Designing a minibinder against acylphosphatase

A tryptophan on a strand of acylphosphatase marks the site studied here, amid several glutamates, an isoleucine and the small side chains of a neighbouring helix. The binder is a helical miniprotein of 92 residues. All structures and binding effects described here are computed, and none has been measured.

Target sequence: MGFFDFFTDRTPAEPAEIRLVALVSGKVQGVGFRWWCAGTAKPMGLTGYAENLDDGRVKVVAEGTATSCARLVDILRGGDTAGRVDEVLVEWEEPSGSFRGFGIR

Starting binder: MSRELRRLLRELQKYAKKDPKKAMRILRKMIRYVKRSNMSKRRKRKVLSALRRSVRRVKEVIREKGNDPKLLREVFREEADVIEAYLSAKPR

Backbone model:
Amino acid sequence: MGFFDFFTDRTPAEPAEIRLVALVSGKVQGVGFRWWCAGTAKPMGLTGYAENLDDGRVKVVAEGTATSCARLVDILRGGDTAGRVDEVLVEWEEPSGSFRGFGIR
Amino acid sequence: MSRELRRLLRELQKYAKKDPKKAMRILRKMIRYVKRSNMSKRRKRKVLSALRRSVRRVKEVIREKGNDPKLLREVFREEADVIEAYLSAKPR
Repeated sequence: MGFFDFFTDRTPAEPAEIRLVALVSGKVQGVGFRWWCAGTAKPMGLTGYAENLDDGRVKVVAEGTATSCARLVDILRGGDTAGRVDEVLVEWEEPSGSFRGFGIR
Repeated sequence: MSRELRRLLRELQKYAKKDPKKAMRILRKMIRYVKRSNMSKRRKRKVLSALRRSVRRVKEVIREKGNDPKLLREVFREEADVIEAYLSAKPR
């Protein structure tokens, strides 16, 4: 139990201090981008979701510490992602605290 | 966000890249401003906690790693981003 937990564990969810809402433009639909977001956000302790929008963008909603959310923005803008990110528009909001895990919508 | 806090944030972002001592003075100025502002008690507590944590983090970096200008510019850049997030957060 304990030893193998280290190899399968995710970082526990961080307290919801802030909500990030990011609108991500580029070649980000149909390329595994939402799965990439979940795989990146979960180890950082972030909860929320990534959702394809009708206009071709992906909406990323994340709650956690401001440090972790800001780092996610840096990663998204840095381009080391699935697909190709052209632009990231960011809004900050008060958190709900109601997400469990990080989903794909 | 008030006009004065927006001005101080822009100053922080500017001097985070140039002058860590001035950036620290701006952080302290922001703390004083927020303490006497009319923000709600809950929001004031969150913003002050973030500002004070930034001051502590910078002091710890100096103590452990010295006055490395390149490192301090990166630390201040990250802290300015965190503070901006807290100051910009909108009610849902």

Each step is compared with the reference, meaning the best design so far. Residues belong to the binder unless identified as the target's.

1. What does Val82Tyr/Tyr86Gly do in helix 4, where Val82 rests on target Ala66 and Thr67, and Tyr86 touches target Ala66 and hydrogen-bonds to target Glu17? The variant scores far below the reference and cannot be placed reliably. Crowding at 82, lost packing at 86 or a glycine-weakened helix could each be responsible.

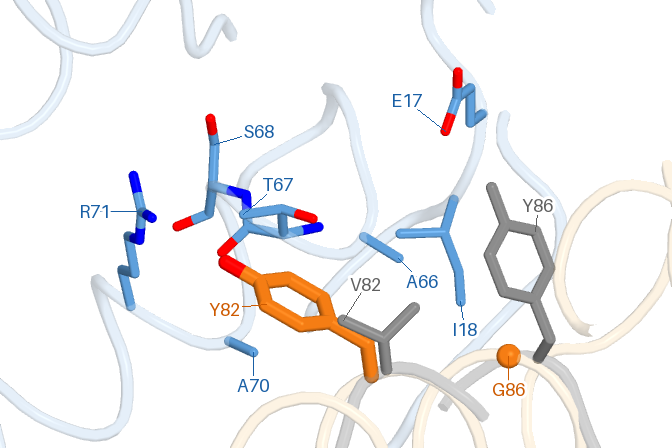
Val82Tyr/Tyr86Gly overlaid on the earlier pose, with old side chains gray, new ones orange and target residues, including Glu17, Ala66 and Thr67, blue. These views use one predicted model apiece and draw its polar contacts as dashes; some don't hold up in repeat predictions, and the text doesn't count them.

2. Glu60 in helix 3 has no lasting target contact, while loop residue Ala89 touches target Ile18, Trp92 and Glu93. How does Glu60Arg/Ala89Met fare? The modelled interaction gets much stronger, and both replacements are kept. Met89 retains those contacts and adds target Glu94, while Arg60 finds no steady partner. Fuller packing by methionine is the likelier cause, though neither replacement is tested alone.

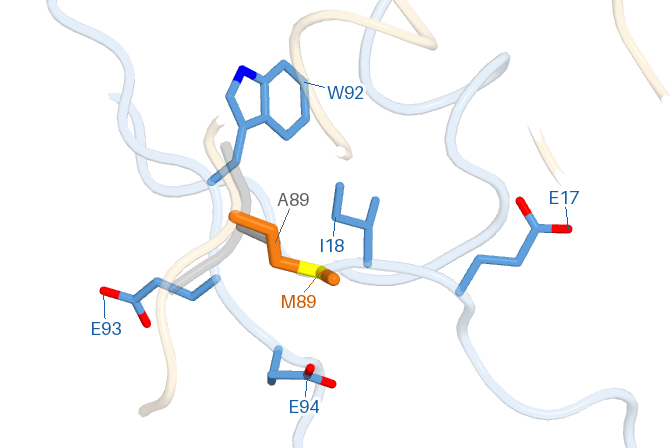
Ala89Met beside target Ile18, Trp92, Glu93 and Glu94.

3. What follows from Tyr86Leu, which removes the ring touching target Ala66 and its hydrogen bond to target Glu17? The modelled interface improves greatly, giving a new reference. Leu86 meets target Ile18 and Ala66, and Lys46 now touches target Glu17 and bonds to its backbone. Glu78 loses its salt bridge to target Arg71, and Met89 leaves target Trp92. Leucine probably fits this nonpolar patch better than a bulky ring.

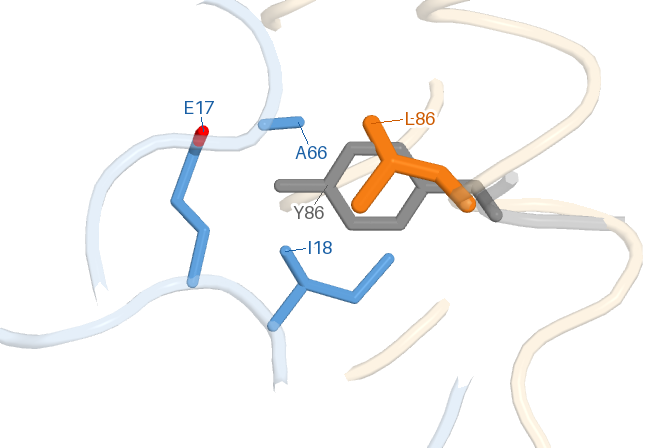
Tyr86Leu with target Glu17, Ile18 and Ala66.

4. Arg43 in helix 3 only grazes target Glu94. Does Arg43Gln change anything? The variant scores about level with the reference and is not kept. Gln43 makes no persistent contact, suggesting that the arginine adds little here.

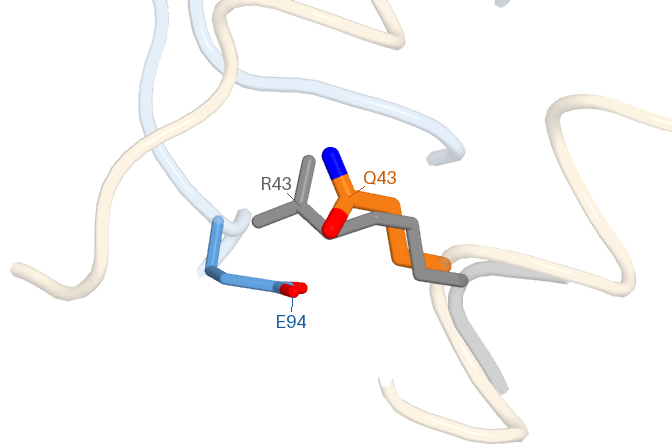
Arg43Gln with target Glu94.

5. How does Leu86Trp affect the spot where leucine meets target Ile18 and Ala66? The modelled interaction gets weaker, so leucine stays. Trp86 touches target Glu17 and Ala66 but not Ile18. The Glu78 and Met89 contacts lost in step 3 return, while Lys46 loses target Glu17 and Glu94. A large ring seems again to shift how the binder sits.

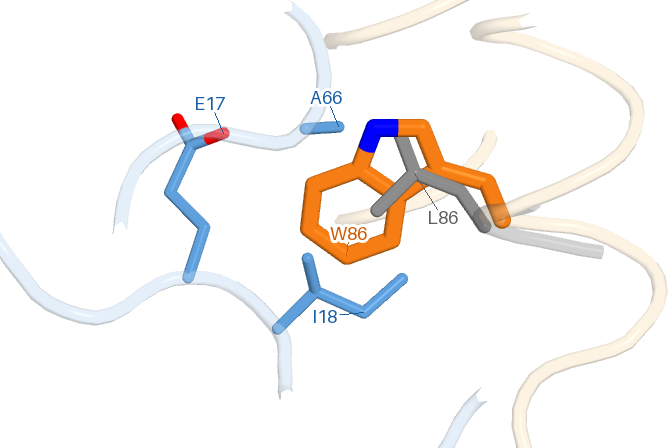
Leu86Trp beside target Glu17, Ile18 and Ala66.

6. In the terminal loop, Lys90 forms a salt bridge with target Glu91 and backbone-to-backbone hydrogen bonds with target Trp92 and Glu94. Arg92 lies along target Arg19 and Glu93 through Ser96, bonding to the backbone of target Glu94 and Pro95. What does Lys90Leu/Arg92Leu do? It scores far below the reference, with no dependable pose. Leucine side chains cannot form salt bridges or hydrogen bonds, a plausible cause at either position.

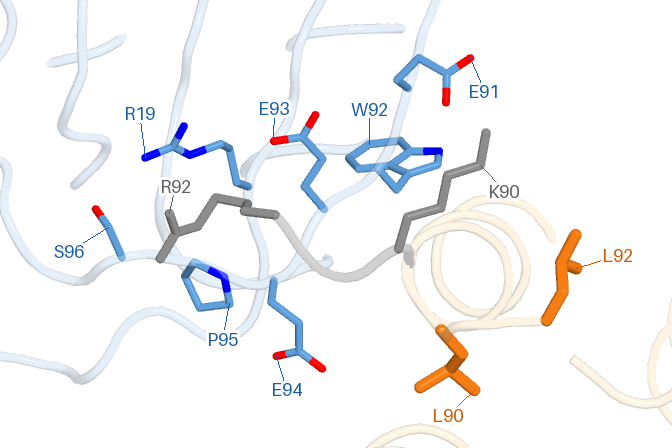
Lys90Leu/Arg92Leu overlaid on the earlier pose, near target Arg19 and Glu91 through Ser96.

7. Met89 lies against target Ile18, Glu93 and Glu94. What is the effect of Met89Arg? The modelled interface deteriorates sharply, and the binder's placement becomes uncertain. Despite the nearby glutamates, this position probably needs nonpolar packing, since burying a charge against isoleucine is costly.

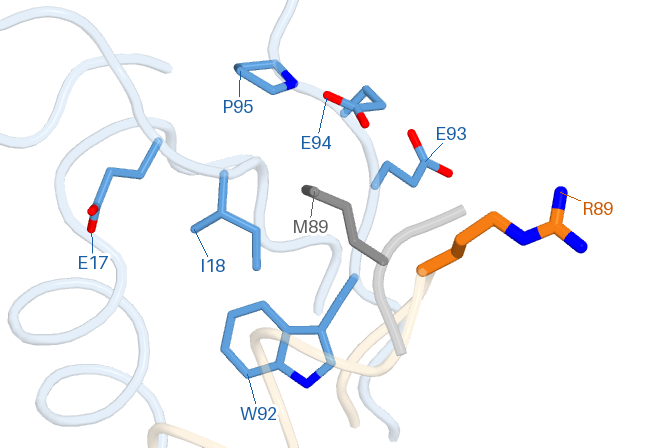
Met89Arg overlaid on the earlier pose, near target Ile18, Glu93 and Glu94.

8. And Met89His, which offers a ring to the same three target residues? This scores far below the reference too, again without a reliable pose, so Met89 remains. Rigid, polar histidine presumably cannot follow the surface as flexible methionine does.

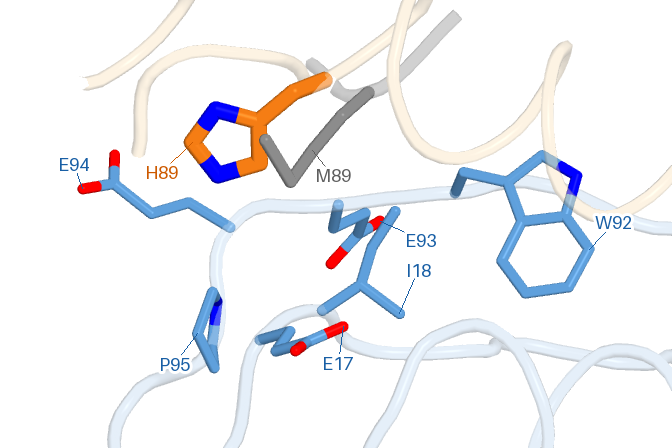
Met89His with target Ile18, Glu93 and Glu94.

9. Asp81 in helix 4 sits near the like charge of target Asp74. What comes of Asp81Pro? The modelled interaction gets weaker. Pro81 just brushes target Ala70, and salt bridges disappear between Arg53 and target Glu17 and between Arg77 and target Asp74. Proline likely distorts the helix, outweighing any relief from repulsion.

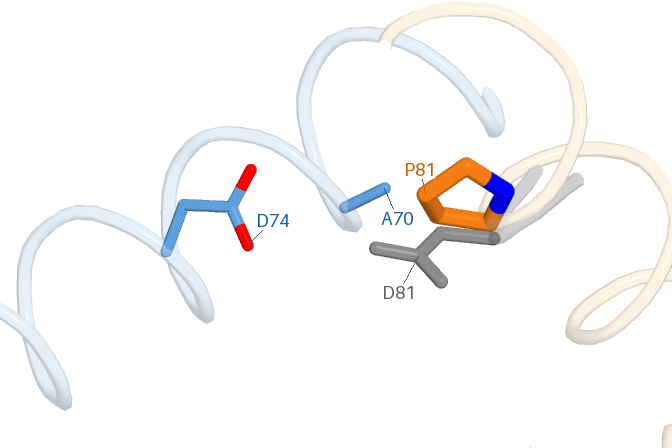
Asp81Pro near target Ala70 and Asp74.

10. How does Val82His/Arg92Lys fare, with Val82 resting on target Ala66 and Thr67, and Arg92 on target Arg19 and Glu93 through Ser96? It scores far below the reference. His82 keeps valine's partners, but Lys92 merely skims target Glu94. This points to the loss of arginine's reach and hydrogen bonds, although histidine may share the blame.

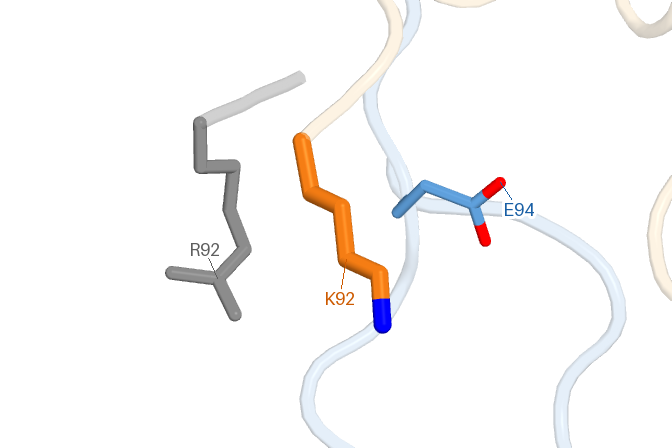
Arg92Lys near target Glu94, with the old binder overlaid on the new pose.

11. Lys46 in helix 3 touches target Glu17, bonds to its backbone and forms a salt bridge with target Glu94. What does Lys46Met bring? The modelled interaction is essentially unchanged, and the reference stands. Met46 still touches target Glu17, while Arg43 gains a salt bridge to target Glu94 and Arg53 loses its own to target Glu17. Gains and losses may cancel.

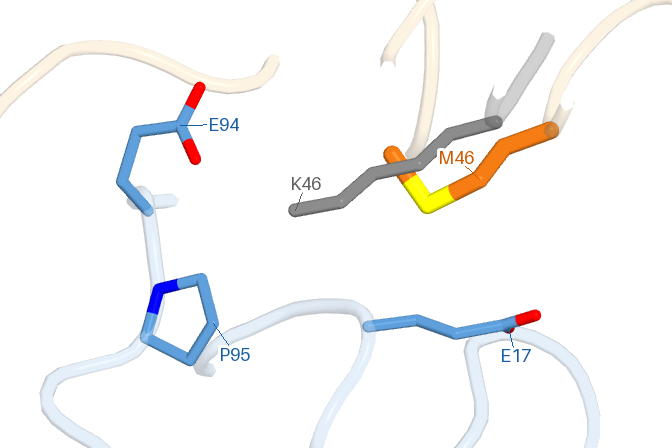
Lys46Met with target Glu17, Glu94 and Pro95.

12. With Arg43 grazing target Glu94 and Asp81 close to target Asp74, what happens under Arg43Glu/Asp81Glu? The modelled interface deteriorates markedly. Glu43 has no steady partner, and Glu81 still faces a like charge. These contacts explain little, though a less positive binder may suit this acidic site poorly.

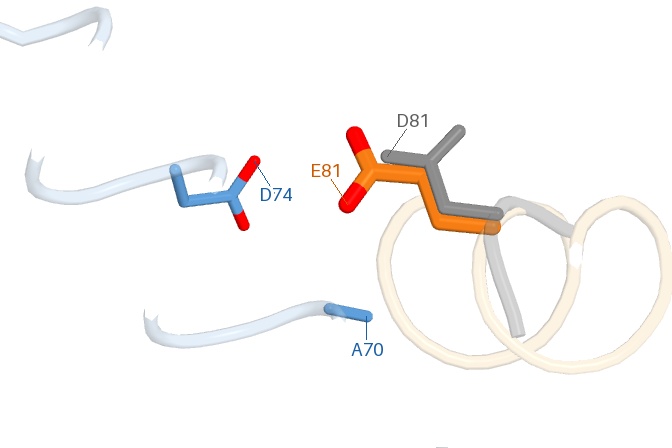
Asp81Glu near target Ala70 and Asp74.

13. Arg53 in helix 3 forms a salt bridge with target Glu17. Where does Arg53Tyr land? It scores below the reference. Tyr53 leans on target Arg10 instead, which apparently does not repay the lost charge pair.

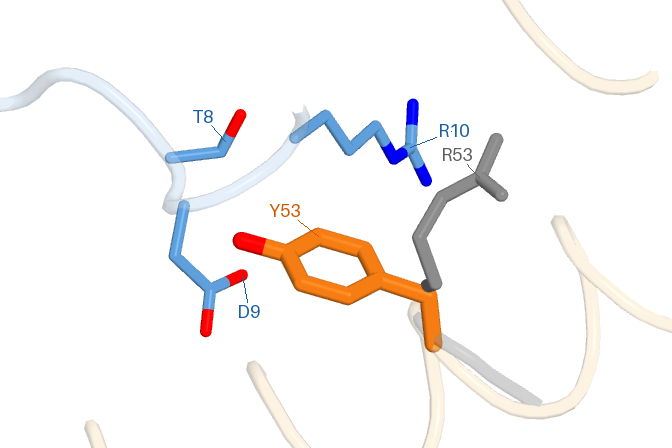
Arg53Tyr near target Thr8, Asp9 and Arg10, with the old binder overlaid on the new pose.

14. What about Lys46Gly/Arg77Lys, given that Lys46 contacts target Glu17 and Glu94, and Arg77 in helix 4 pairs with target Asp74? The modelled interaction gets weaker. Lys77 preserves the salt bridge and Glu78 regains one with target Arg71, but Gly46 holds no contact. Lost packing or a looser helix at 46 seems the likelier cause, though it is not isolated.

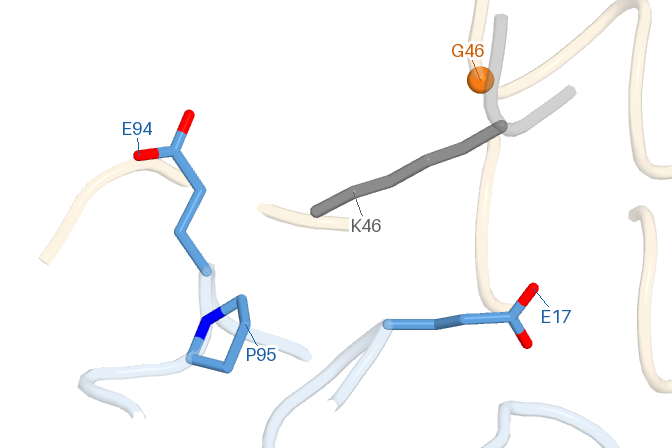
Lys46Gly with target Glu17, Glu94 and Pro95.

15. Val82 touches target Ala66 and Thr67, while Lys90 pairs with target Glu91 and the adjoining backbone. What results from Val82Tyr/Lys90Asn? The variant scores far below the reference, and no trustworthy pose emerges. Tyrosine may crowd the target helix, as suspected in step 1, but losing lysine's charge could also matter.

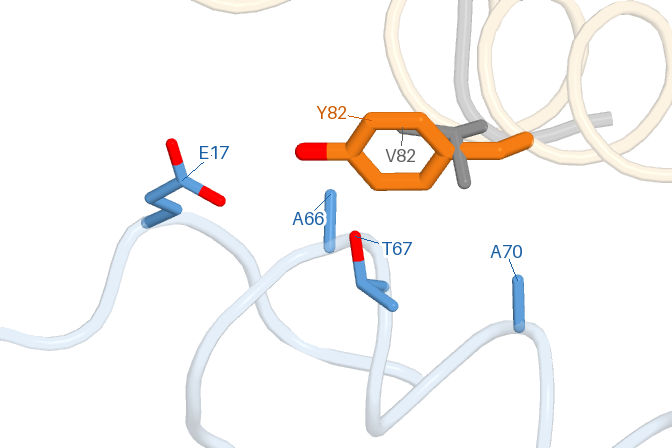
Val82Tyr overlaid on the earlier pose, near target Ala66, Thr67 and Ala70.

16. How does Lys46Leu fare in place of the lysine contacting target Glu17 and Glu94? The modelled interface improves, and this becomes the reference. Leu46 rests against target Glu17, whose backbone now bonds to Arg42, although its salt bridge with Arg53 is lost. Since methionine brings no gain, leucine's branched shape probably matters beyond simply being nonpolar.

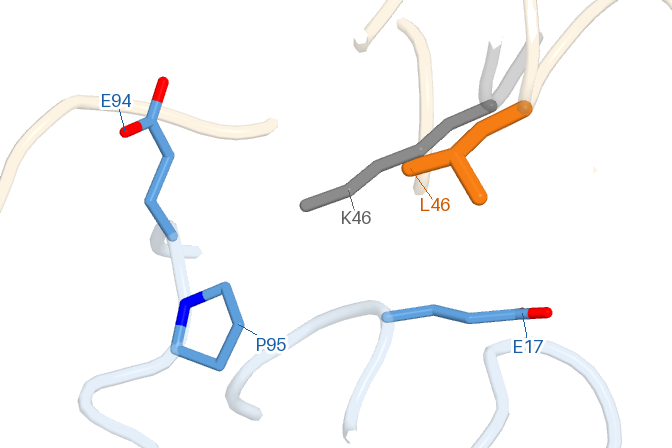
Lys46Leu with target Glu17, Glu94 and Pro95.

The best design overall carries Lys46Leu/Glu60Arg/Tyr86Leu/Ala89Met. It scores far above the start, and its interface is predicted with confidence.

Final binder: MSRELRRLLRELQKYAKKDPKKAMRILRKMIRYVKRSNMSKRRKRLVLSALRRSVRRVKRVIREKGNDPKLLREVFREEADVIEALLSMKPR

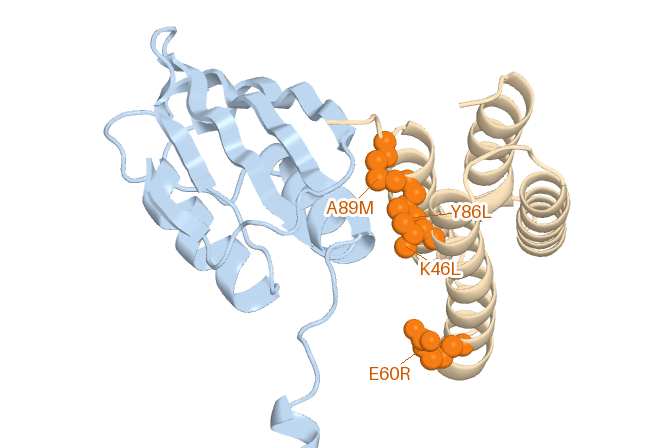
The whole final complex, with the target pale blue, the binder pale orange and side chains that differ from the start as orange spheres.

Against this target, the predictions favor medium-sized nonpolar side chains at the main packing positions: Met89 against target Ile18, Glu93 and Glu94, Leu86 against target Ala66, and Leu46 against target Glu17. The smaller Val82 and Ala85 complete this surface, touching target Ala66 and Trp92 respectively.

Around them, the predictions favor keeping basic residues. Lys90 pairs with target Glu91 and joins backbones with target Trp92 and Glu94, while Arg77 pairs with target Asp74. Arg42 and Arg92 hydrogen-bond to the target backbone at Glu17 and Pro95 respectively.

The predictions disfavor large aromatic rings at 86, arginine or histidine at 89, proline at 81 and tyrosine at 53. With less certainty, because the evidence comes from paired replacements, they also argue against rings at 82, glycine in the contacting helices, added negative charge, and giving up Lys90 or Arg92.